# A nanobody against a helical face of a viral carboxypeptidase

The surface this nanobody covers is mostly helical. One helix presents aromatic side chains among small and charged ones, while a second helix and nearby loops complete the patch. The target is a putative D-alanyl-D-alanine carboxypeptidase from a prokaryotic dsDNA virus. Every structure and binding effect described here is computed, and none is measured.

Target sequence: MPKRQAELEKLRDPFYSAIKWMIFLIEKEGLPLTVFETYRGADRQNYLKEKGLSNAGASQSPHNYGLAADFILDTDKCDVRKREWPEGSGVFYPDAWDYDSKEGKHAFIRLGEIAKSLGLVWGGDWKSLKDYPHVEMPEWRKNI

Starting nanobody: EVQLVESGGGLVQAGGSLRLSCVASGIDVETSLLAWYRQPPGNERDWVATIKKDTTMYADSVKGRFTVSRDNAKNTLYLQMNSLEPEDTATYYCWDFRSQIWGQGTLVTVSS

Predicted complex (target, then binder):
């Protein structure tokens, strides 16, 4: 399985400094969010597409250029629904992607409002294939 | 329409000081989230500092040497650069986060 990266230093400016400021605001507001992924290499991008976890192949995602970041719920700090994983195992984990819980919905909506206040694009605003964790540089293809 | 115009760059000897200006129009520097960036020759733009209201953040490489300030009456953002090093040589830009607008930049050259 190709390695997931969450390092902020893999992000390109001015997106990097915007994400640092977002993290400051998230912490100041007390939102239960943490960075899940930043830069994504070609092998990992293709792996996620093959598994149905991304619609983009290598070089077709802003993650591949350090121009996107995903935030998920810090489930130690909020109430979320649990999800069985693997399916059928009888083993349940808190769902860090739970947009449908009260606290999860609030956190992701606030993520989106903060991102837009910084001139960024939030995946939760997309009309189809919504991606609530996802924040990206606007017009990122012009910046690669 | 947002416009940002940097000025104040030039040639300075190591250990010297320089103050850069960024005159803004179409936004209000008093309330805007603004940043200084720099692009060393042959490199990508690097973050220097960010300011909104009373809060500032600085890159580790400039902490204690650089100070961001503003003059709200002139709608101008400043970067005071002290104890300059040759590694500070770059084109300096101001940036408005909300509009995603850059200035055209001002060149700072620090000689040893």
């Amino acid at each position: 399985m190709p390695k997931r990266q969450a390092e902020l230093e893999k992000l390109r400016d001015p997106f990097y400094s915007a994400i640092k400021w977002m993290i400051f605001l998230i912490e100041k507001e007390g939102l239960p969010l943490t960075v899940f992924e930043t830069y994504r290499g070609a092998d990992r991008q293709n792996y996620l597409k093959e598994k149905g976890l991304s619609n983009a192949g290598a070089s077709q995602s802003p993650h591949n250029y350090g121009l996107a970041a995903d935030f998920i719920l810090d489930t130690d700090k909020c109430d979320v629904r649990k999800r069985e994983w693997p399916e059928g195992s009888g083993v349940f984990y808190p769902d860090a992607w739970d947009y449908d819980s009260k606290e999860g919905k609030h956190a992701f909506i606030r993520l989106g409002e903060i991102a837009k206040s910084l001139g960024l694009v939030w995946g939760g605003d997309w009309k189809s294939l919504k991606d609530y964790p996802h924040v990206e540089m606007p017009e990122w293809r012009k910046n690669i | 329409e947002v416009q940002l115009v940097e000025s104040g760059g030039g040639l300075v000897q190591a250990g010297g000081s320089l103050r850069l200006s960024c005159v803004a129009s179409g936004i209000d520097v008093e309330t805007s989230l603004l940043a200084w960036y720099r692009q060393p020759p042959g490199n990508e733009r690097d973050w220097v500092a960010t300011i909104k209201k009373d809060t500032t953040m600085y890159a580790d490489s400039v902490k204690g040497r650089f100070t961001v300030s503003r003059d709200n009456a002139k709608n101008t953002l400043y970067l005071q650069m002290n104890s300059l090093e040759p590694e500070d040589t770059a084109t300096y830009y101001c940036w408005d986060f909300r509009s995603q607008i850059w200035g055209q930049g001002t060149l700072v050259t620090v000689s040893s």

Numbering runs sequentially along each chain and follows no antibody scheme. At the start, the binder surrounds the target's Trp21 with Leu33 from CDR1 and Thr50, Lys52, Thr55 and Met57 from CDR2. CDR3 lies across the target's Pro14, Ser17, Ala18 and Leu118, and the binder's framework adds Tyr37, Trp47 and Trp102. Each variant is made from, and compared with, the best design so far, which we call the working design.

## Around the target's Leu118

Is Q100I favourable or unfavourable for binding? Unfavourable, by prediction. The binder's Gln100, in CDR3, hydrogen-bonds to the backbone of the target's Leu118 and rests against Pro138. An isoleucine side chain cannot make that bond, which may explain the loss, although the variant has no reliable bound structure to inspect.

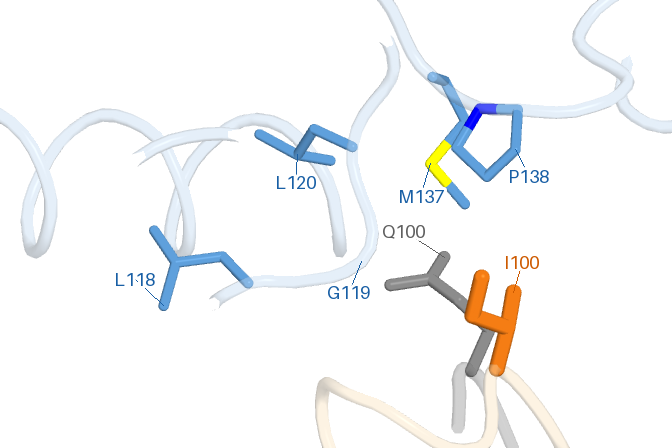
Q100I laid onto the earlier pose near the target's Leu118 and Pro138, with the old side chain gray, the new one orange and target residues blue. These views use one predicted model apiece and draw its polar contacts as dashes; the text follows the consensus of the predictions, so the two can differ.

Is the L33P variant a poorer binder than the working design? Yes, it is predicted to be far poorer. Leu33 of CDR1 touches both Trp21 and Leu118 of the target, bridging the two helices. Proline has less reach and constrains the backbone, and either change could be why the nanobody no longer settles into a clear position.

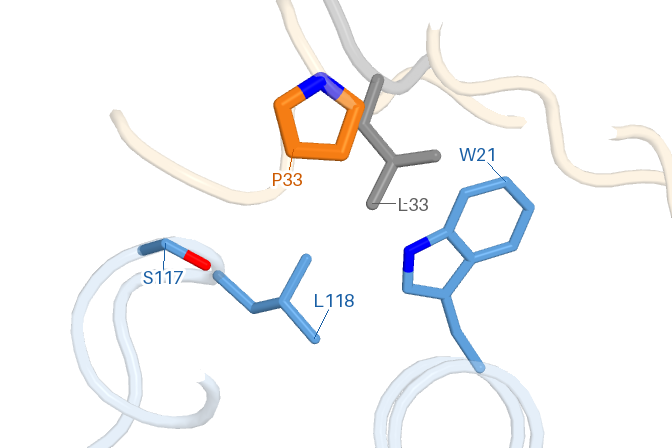
L33P beside the target's Trp21, Ser117 and Leu118.

Is binding better after R98G, or not? It is computed to be worse. Arg98 of CDR3 only grazes the target's Ser117, Leu118 and Gly119, so lost contacts hardly account for the result. The variant's placement is uncertain, perhaps because glycine loosens the loop that positions its neighbours.

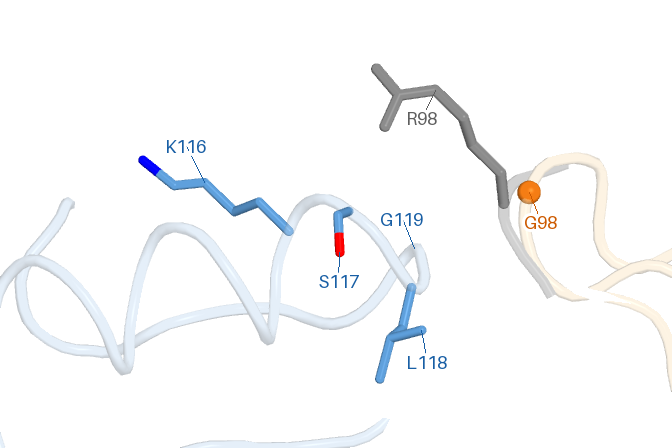
R98G with the target's Lys116, Ser117, Leu118 and Gly119.

Do K52V and Q100T together give the target a stronger partner? No, a much weaker one is expected. The binder's Lys52 lies against the target's Trp21, and Gln100 reaches the backbone of the target's Leu118. Both replacements are shorter and branch near the backbone, so both might fall short of their partners. With two mutations and no dependable complex, we cannot divide the blame.

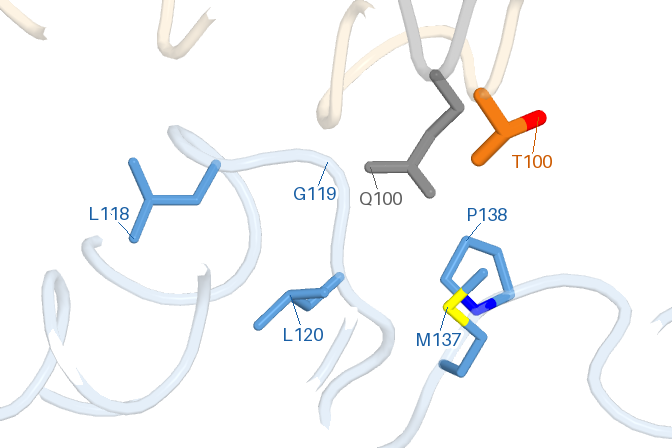
Q100T near the target's Leu118, Gly119 and Pro138.

## From the target's Pro14 to Phe24

Does W95M make the nanobody bind better? No, predicted binding goes down. Trp95 of CDR3 rests on the target's Pro14, a common pairing of an aromatic face with a proline ring. Flexible methionine may offer a less well-defined surface, but its contacts cannot be assigned with confidence.

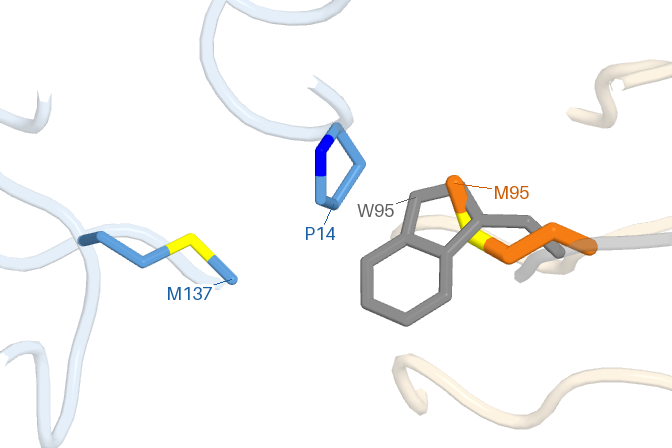
W95M with the target's Pro14 and Met137.

Does T55V work for binding or against it? Against it, in the prediction. Thr55 of CDR2 touches the target's Trp21 and Phe24. Valine is nearly the same shape, with a methyl in place of the hydroxyl, yet the variant finds no convincing fit. These contacts do not explain why, though the position may prefer some polarity.

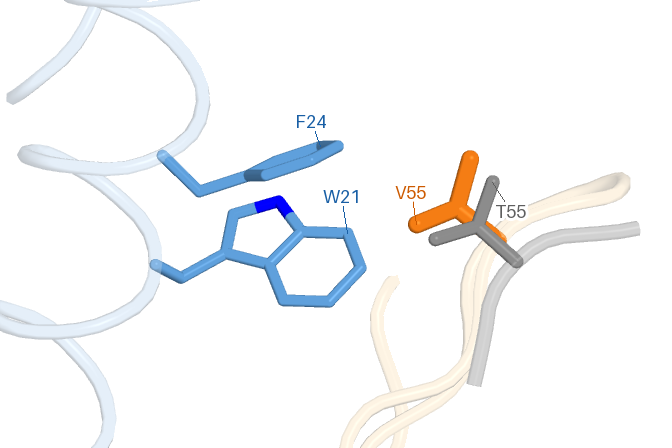
T55V beside the target's Trp21 and Phe24.

Is the L33V variant a poorer binder than the working design? No, it is predicted to be a better one. Valine keeps leucine's contacts with the target's Trp21 and Leu118 using one carbon fewer. Elsewhere, the binder's Thr55 gains a hydrogen bond to the target's Lys28 and Met57 meets the target's Lys20, while Trp47 loses its backbone hydrogen bond to the target's Asp13. The smaller side chain seems to let the nanobody settle a little differently on the helix. L33V enters the working design.

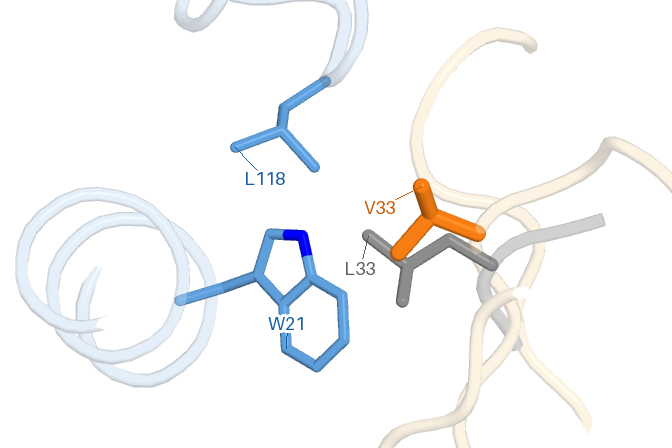
L33V with the target's Trp21 and Leu118.

Is binding better after V33M and K52M together? No, it is modelled as far worse. The binder's Val33 and Lys52 both touch the target's Trp21, and Val33 also meets Leu118. The mutations lengthen one side chain and strip the charge from the other, leaving no trustworthy bound arrangement. This variant alone cannot tell us which matters.

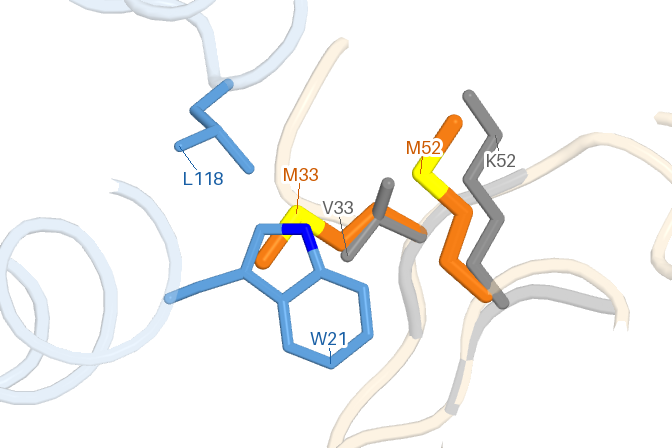
V33M and K52M laid onto the earlier pose, with the target's Trp21 and Leu118.

## Where the target's helices meet

Would I51L with R98H give the target a stronger partner? No, the prediction is a much weaker one. The binder's Ile51 only brushes the target's Trp21, and Arg98 skims the target from Lys116 to Gly119. Such light contacts do not explain why the complex becomes uncertain. An effect on the shape of either loop is possible.

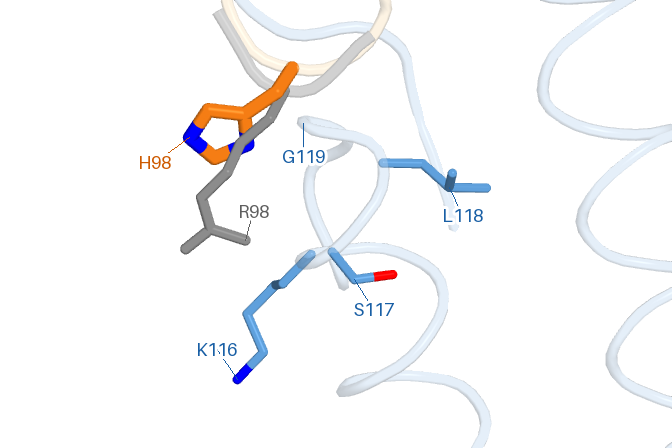
R98H beside the target's Lys116 through Gly119.

Does F97W make the nanobody bind better? No, computed binding falls sharply. Phe97 of CDR3 fits against the target's Ser17, Ala18 and Leu118, where small side chains let a ring approach the helix closely. Tryptophan's double ring is probably too bulky for that space, though no reliable structure shows it.

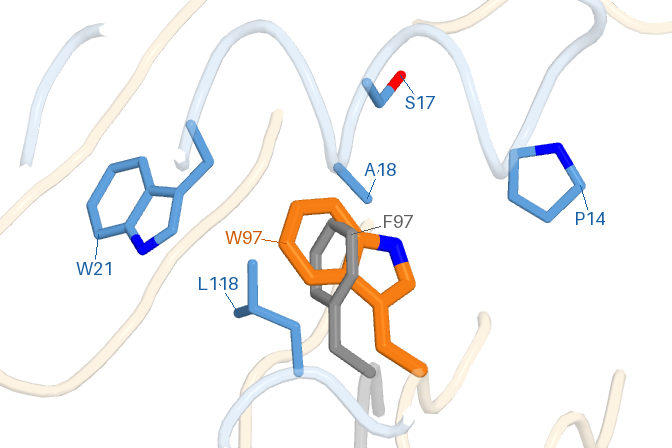
F97W among the target's Ser17, Ala18, Trp21 and Leu118.

Is V33M on its own favourable or unfavourable? It is predicted to be strongly unfavourable. The binder's Val33 sits against the target's Trp21 and Leu118, whereas methionine leaves the binding geometry unresolved. So the earlier pair did not need K52M to fare badly. With valine ahead of leucine, and methionine and proline far behind, this site appears to want a compact, branched side chain on an ordinary backbone.

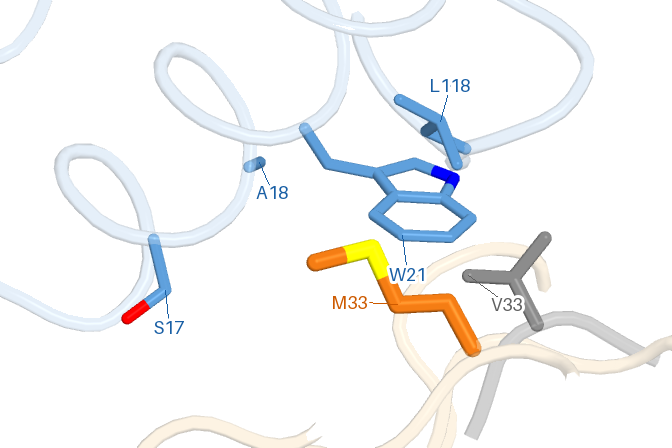
V33M with the target's Ser17, Ala18, Trp21 and Leu118.

## Along the helix from the target's Pro14 to Lys28

Is the W95L variant a poorer binder than the working design? No, it is an equivalent one in the prediction. Leucine rests on the target's Pro14 as tryptophan does, so an aromatic ring seems dispensable. Its branched shape may suit the site better than methionine's, although methionine was tried before L33V. The working design keeps Trp95.

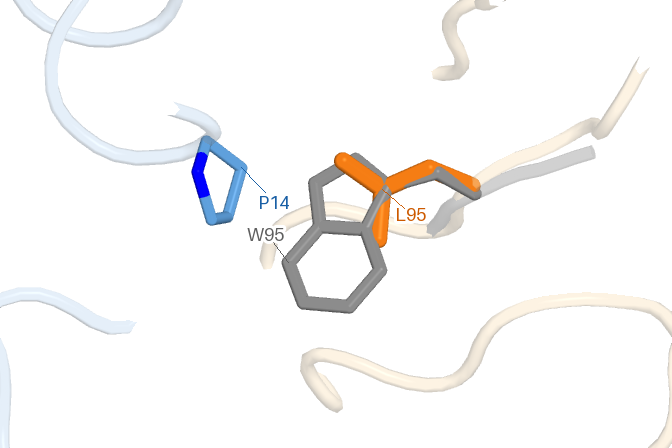
W95L beside the target's Pro14.

Is binding better after K52H and T55D, or not? Better, yes, as computed. The binder's His52 takes over lysine's contact with the target's Trp21. Asp55 still touches the target's Trp21 and Phe24, and where threonine made a hydrogen bond to Lys28, it lies against that lysine and forms a salt bridge. Charge pairing is an attractive explanation, but histidine's ring may also suit Trp21, and neither mutation is tested alone. Both are carried forward.

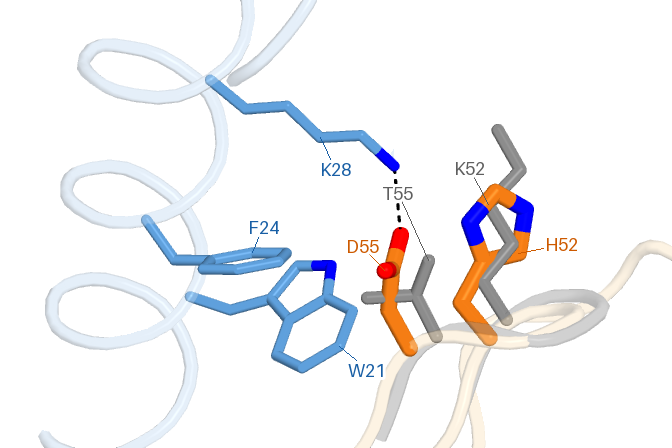
T55D and K52H with the target's Trp21, Phe24 and Lys28.

Does T56L give the target a stronger partner? No, an equivalent one is expected. Threonine and leucine at this CDR2 position both make only glancing contact with the target's Trp21, so the added hydrophobic surface apparently finds little to cover. Thr56 stays.

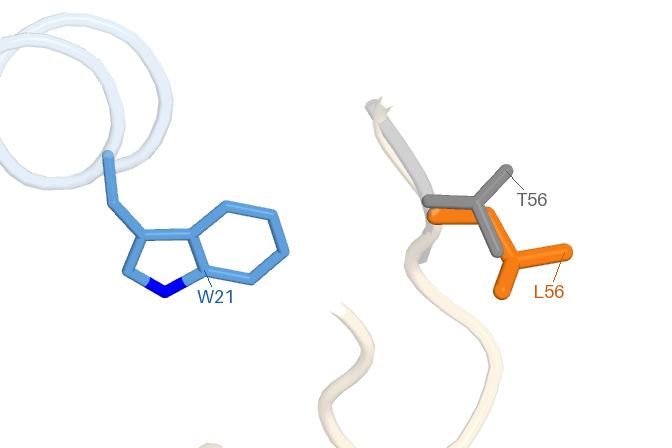
T56L near the target's Trp21.

Do H52Y and W95V together make the nanobody bind better? No, modelled binding is far worse. The binder's His52 meets the target's Trp21, and Trp95 meets the target's Pro14. Tyrosine might crowd the first site and valine might fail to reach the second, but the variant cannot be placed securely and the two effects cannot be separated.

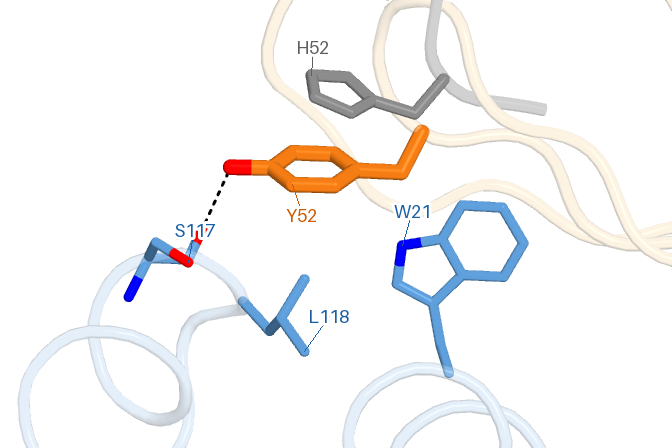
H52Y with the target's Trp21, Ser117 and Leu118.

Is H52I favourable or unfavourable for binding? Strongly unfavourable, according to the prediction. Histidine lays a flat, polar ring against the target's Trp21, while isoleucine yields no credible complex. Since lysine also holds this contact, hydrophobicity alone seems insufficient. The position may need a polar group, or may tolerate branching near the backbone poorly.

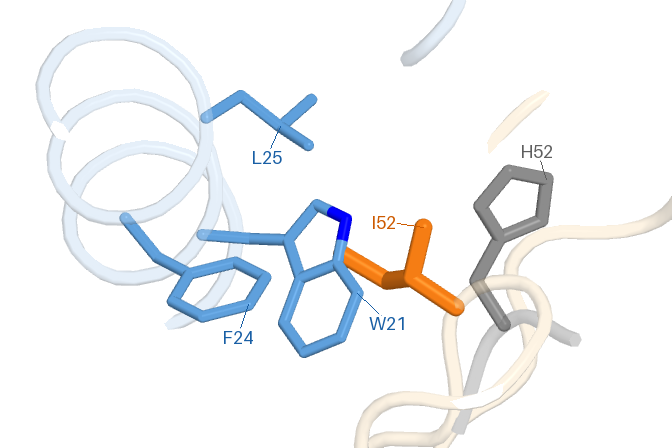
H52I laid onto the earlier pose, near the target's Trp21, Phe24 and Leu25.

Is the I51Y variant a poorer binder than the working design? No, its predicted binding is about the same. Ile51 of CDR2 scarcely reaches the target's Trp21, and tyrosine makes no lasting contact with the target at all. A residue can lie between two interface positions in sequence and still contribute little directly. Ile51 is retained.

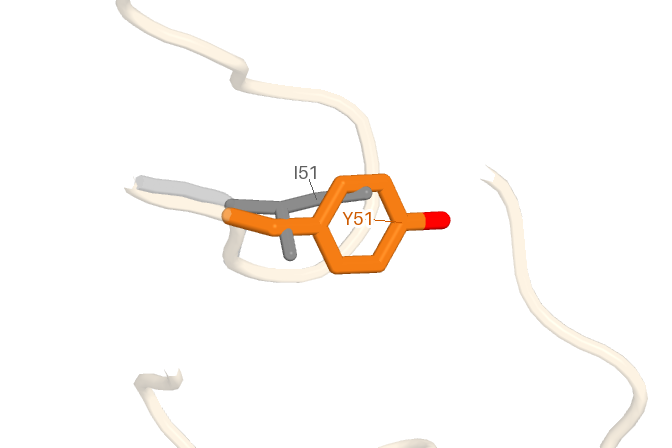
I51Y, with no target residue close enough to be drawn.

## Beside the target's Ser17

Is binding better after F97Y, or not? Yes, it is predicted to be better. The binder's Tyr97 keeps phenylalanine's contacts with the target's Ser17, Ala18 and Leu118 and adds a hydrogen bond to Ser17. Unlike tryptophan, it preserves the single ring, so the gain plausibly comes from adding a polar contact to a shape that already fits. F97Y joins the working design.

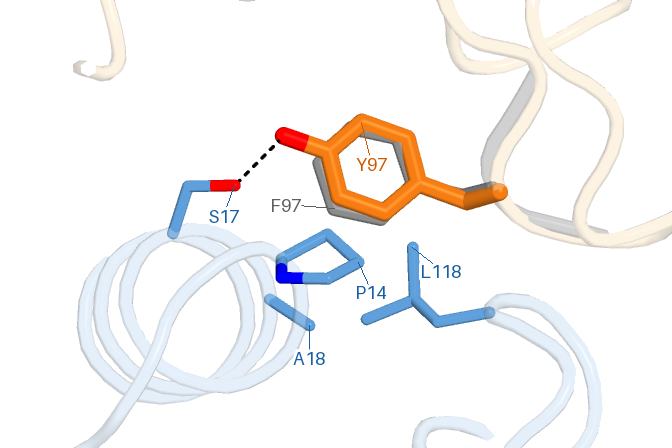
F97Y among the target's Pro14, Ser17, Ala18 and Leu118.

## The whole interface

The best design overall carries L33V, K52H, T55D and F97Y. It is predicted to bind far better than the starting nanobody, and its interface is modelled with confidence.

Final sequence: EVQLVESGGGLVQAGGSLRLSCVASGIDVETSVLAWYRQPPGNERDWVATIHKDDTMYADSVKGRFTVSRDNAKNTLYLQMNSLEPEDTATYYCWDYRSQIWGQGTLVTVSS

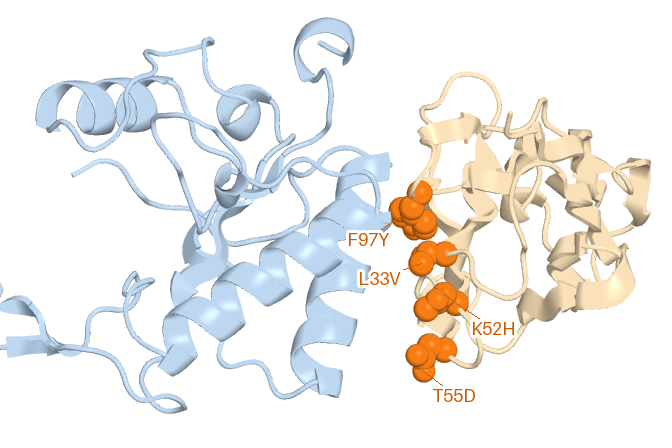
The final complex, with the target pale blue, the binder pale orange and the side chains that differ from the start as orange spheres.

What, then, does this target want from a binder? The predictions favour closely fitted side chains around its Trp21 and Leu118. At binder position 33 that means compact valine, and at 97 a single aromatic ring with a hydroxyl for the target's Ser17. In CDR2 they favour His52 against the target's Trp21 together with Asp55 opposite its Lys28, a gain shown only for the pair.

Around that centre, the binder's Gln100 supplies a hydrogen bond to the backbone of the target's Leu118, and position 95 covers the target's Pro14 with either tryptophan or leucine. The binder's Tyr37 hydrogen-bonds to the target's Asp13 and Ser17, while its Trp47, Thr50, Met57 and Trp102 complete the packing. None of these five is varied, so their preferences remain open.

The predictions argue against proline or methionine at binder position 33, isoleucine at 52 or 100, valine at 55, methionine at 95 and tryptophan at 97. They also favour Arg98 over glycine despite its light contact, and find nothing to gain from tyrosine at 51 or leucine at 56. Although this surface displays aromatic rings, they favour matching its shape and pairing its polar groups over simply making the binder more hydrophobic.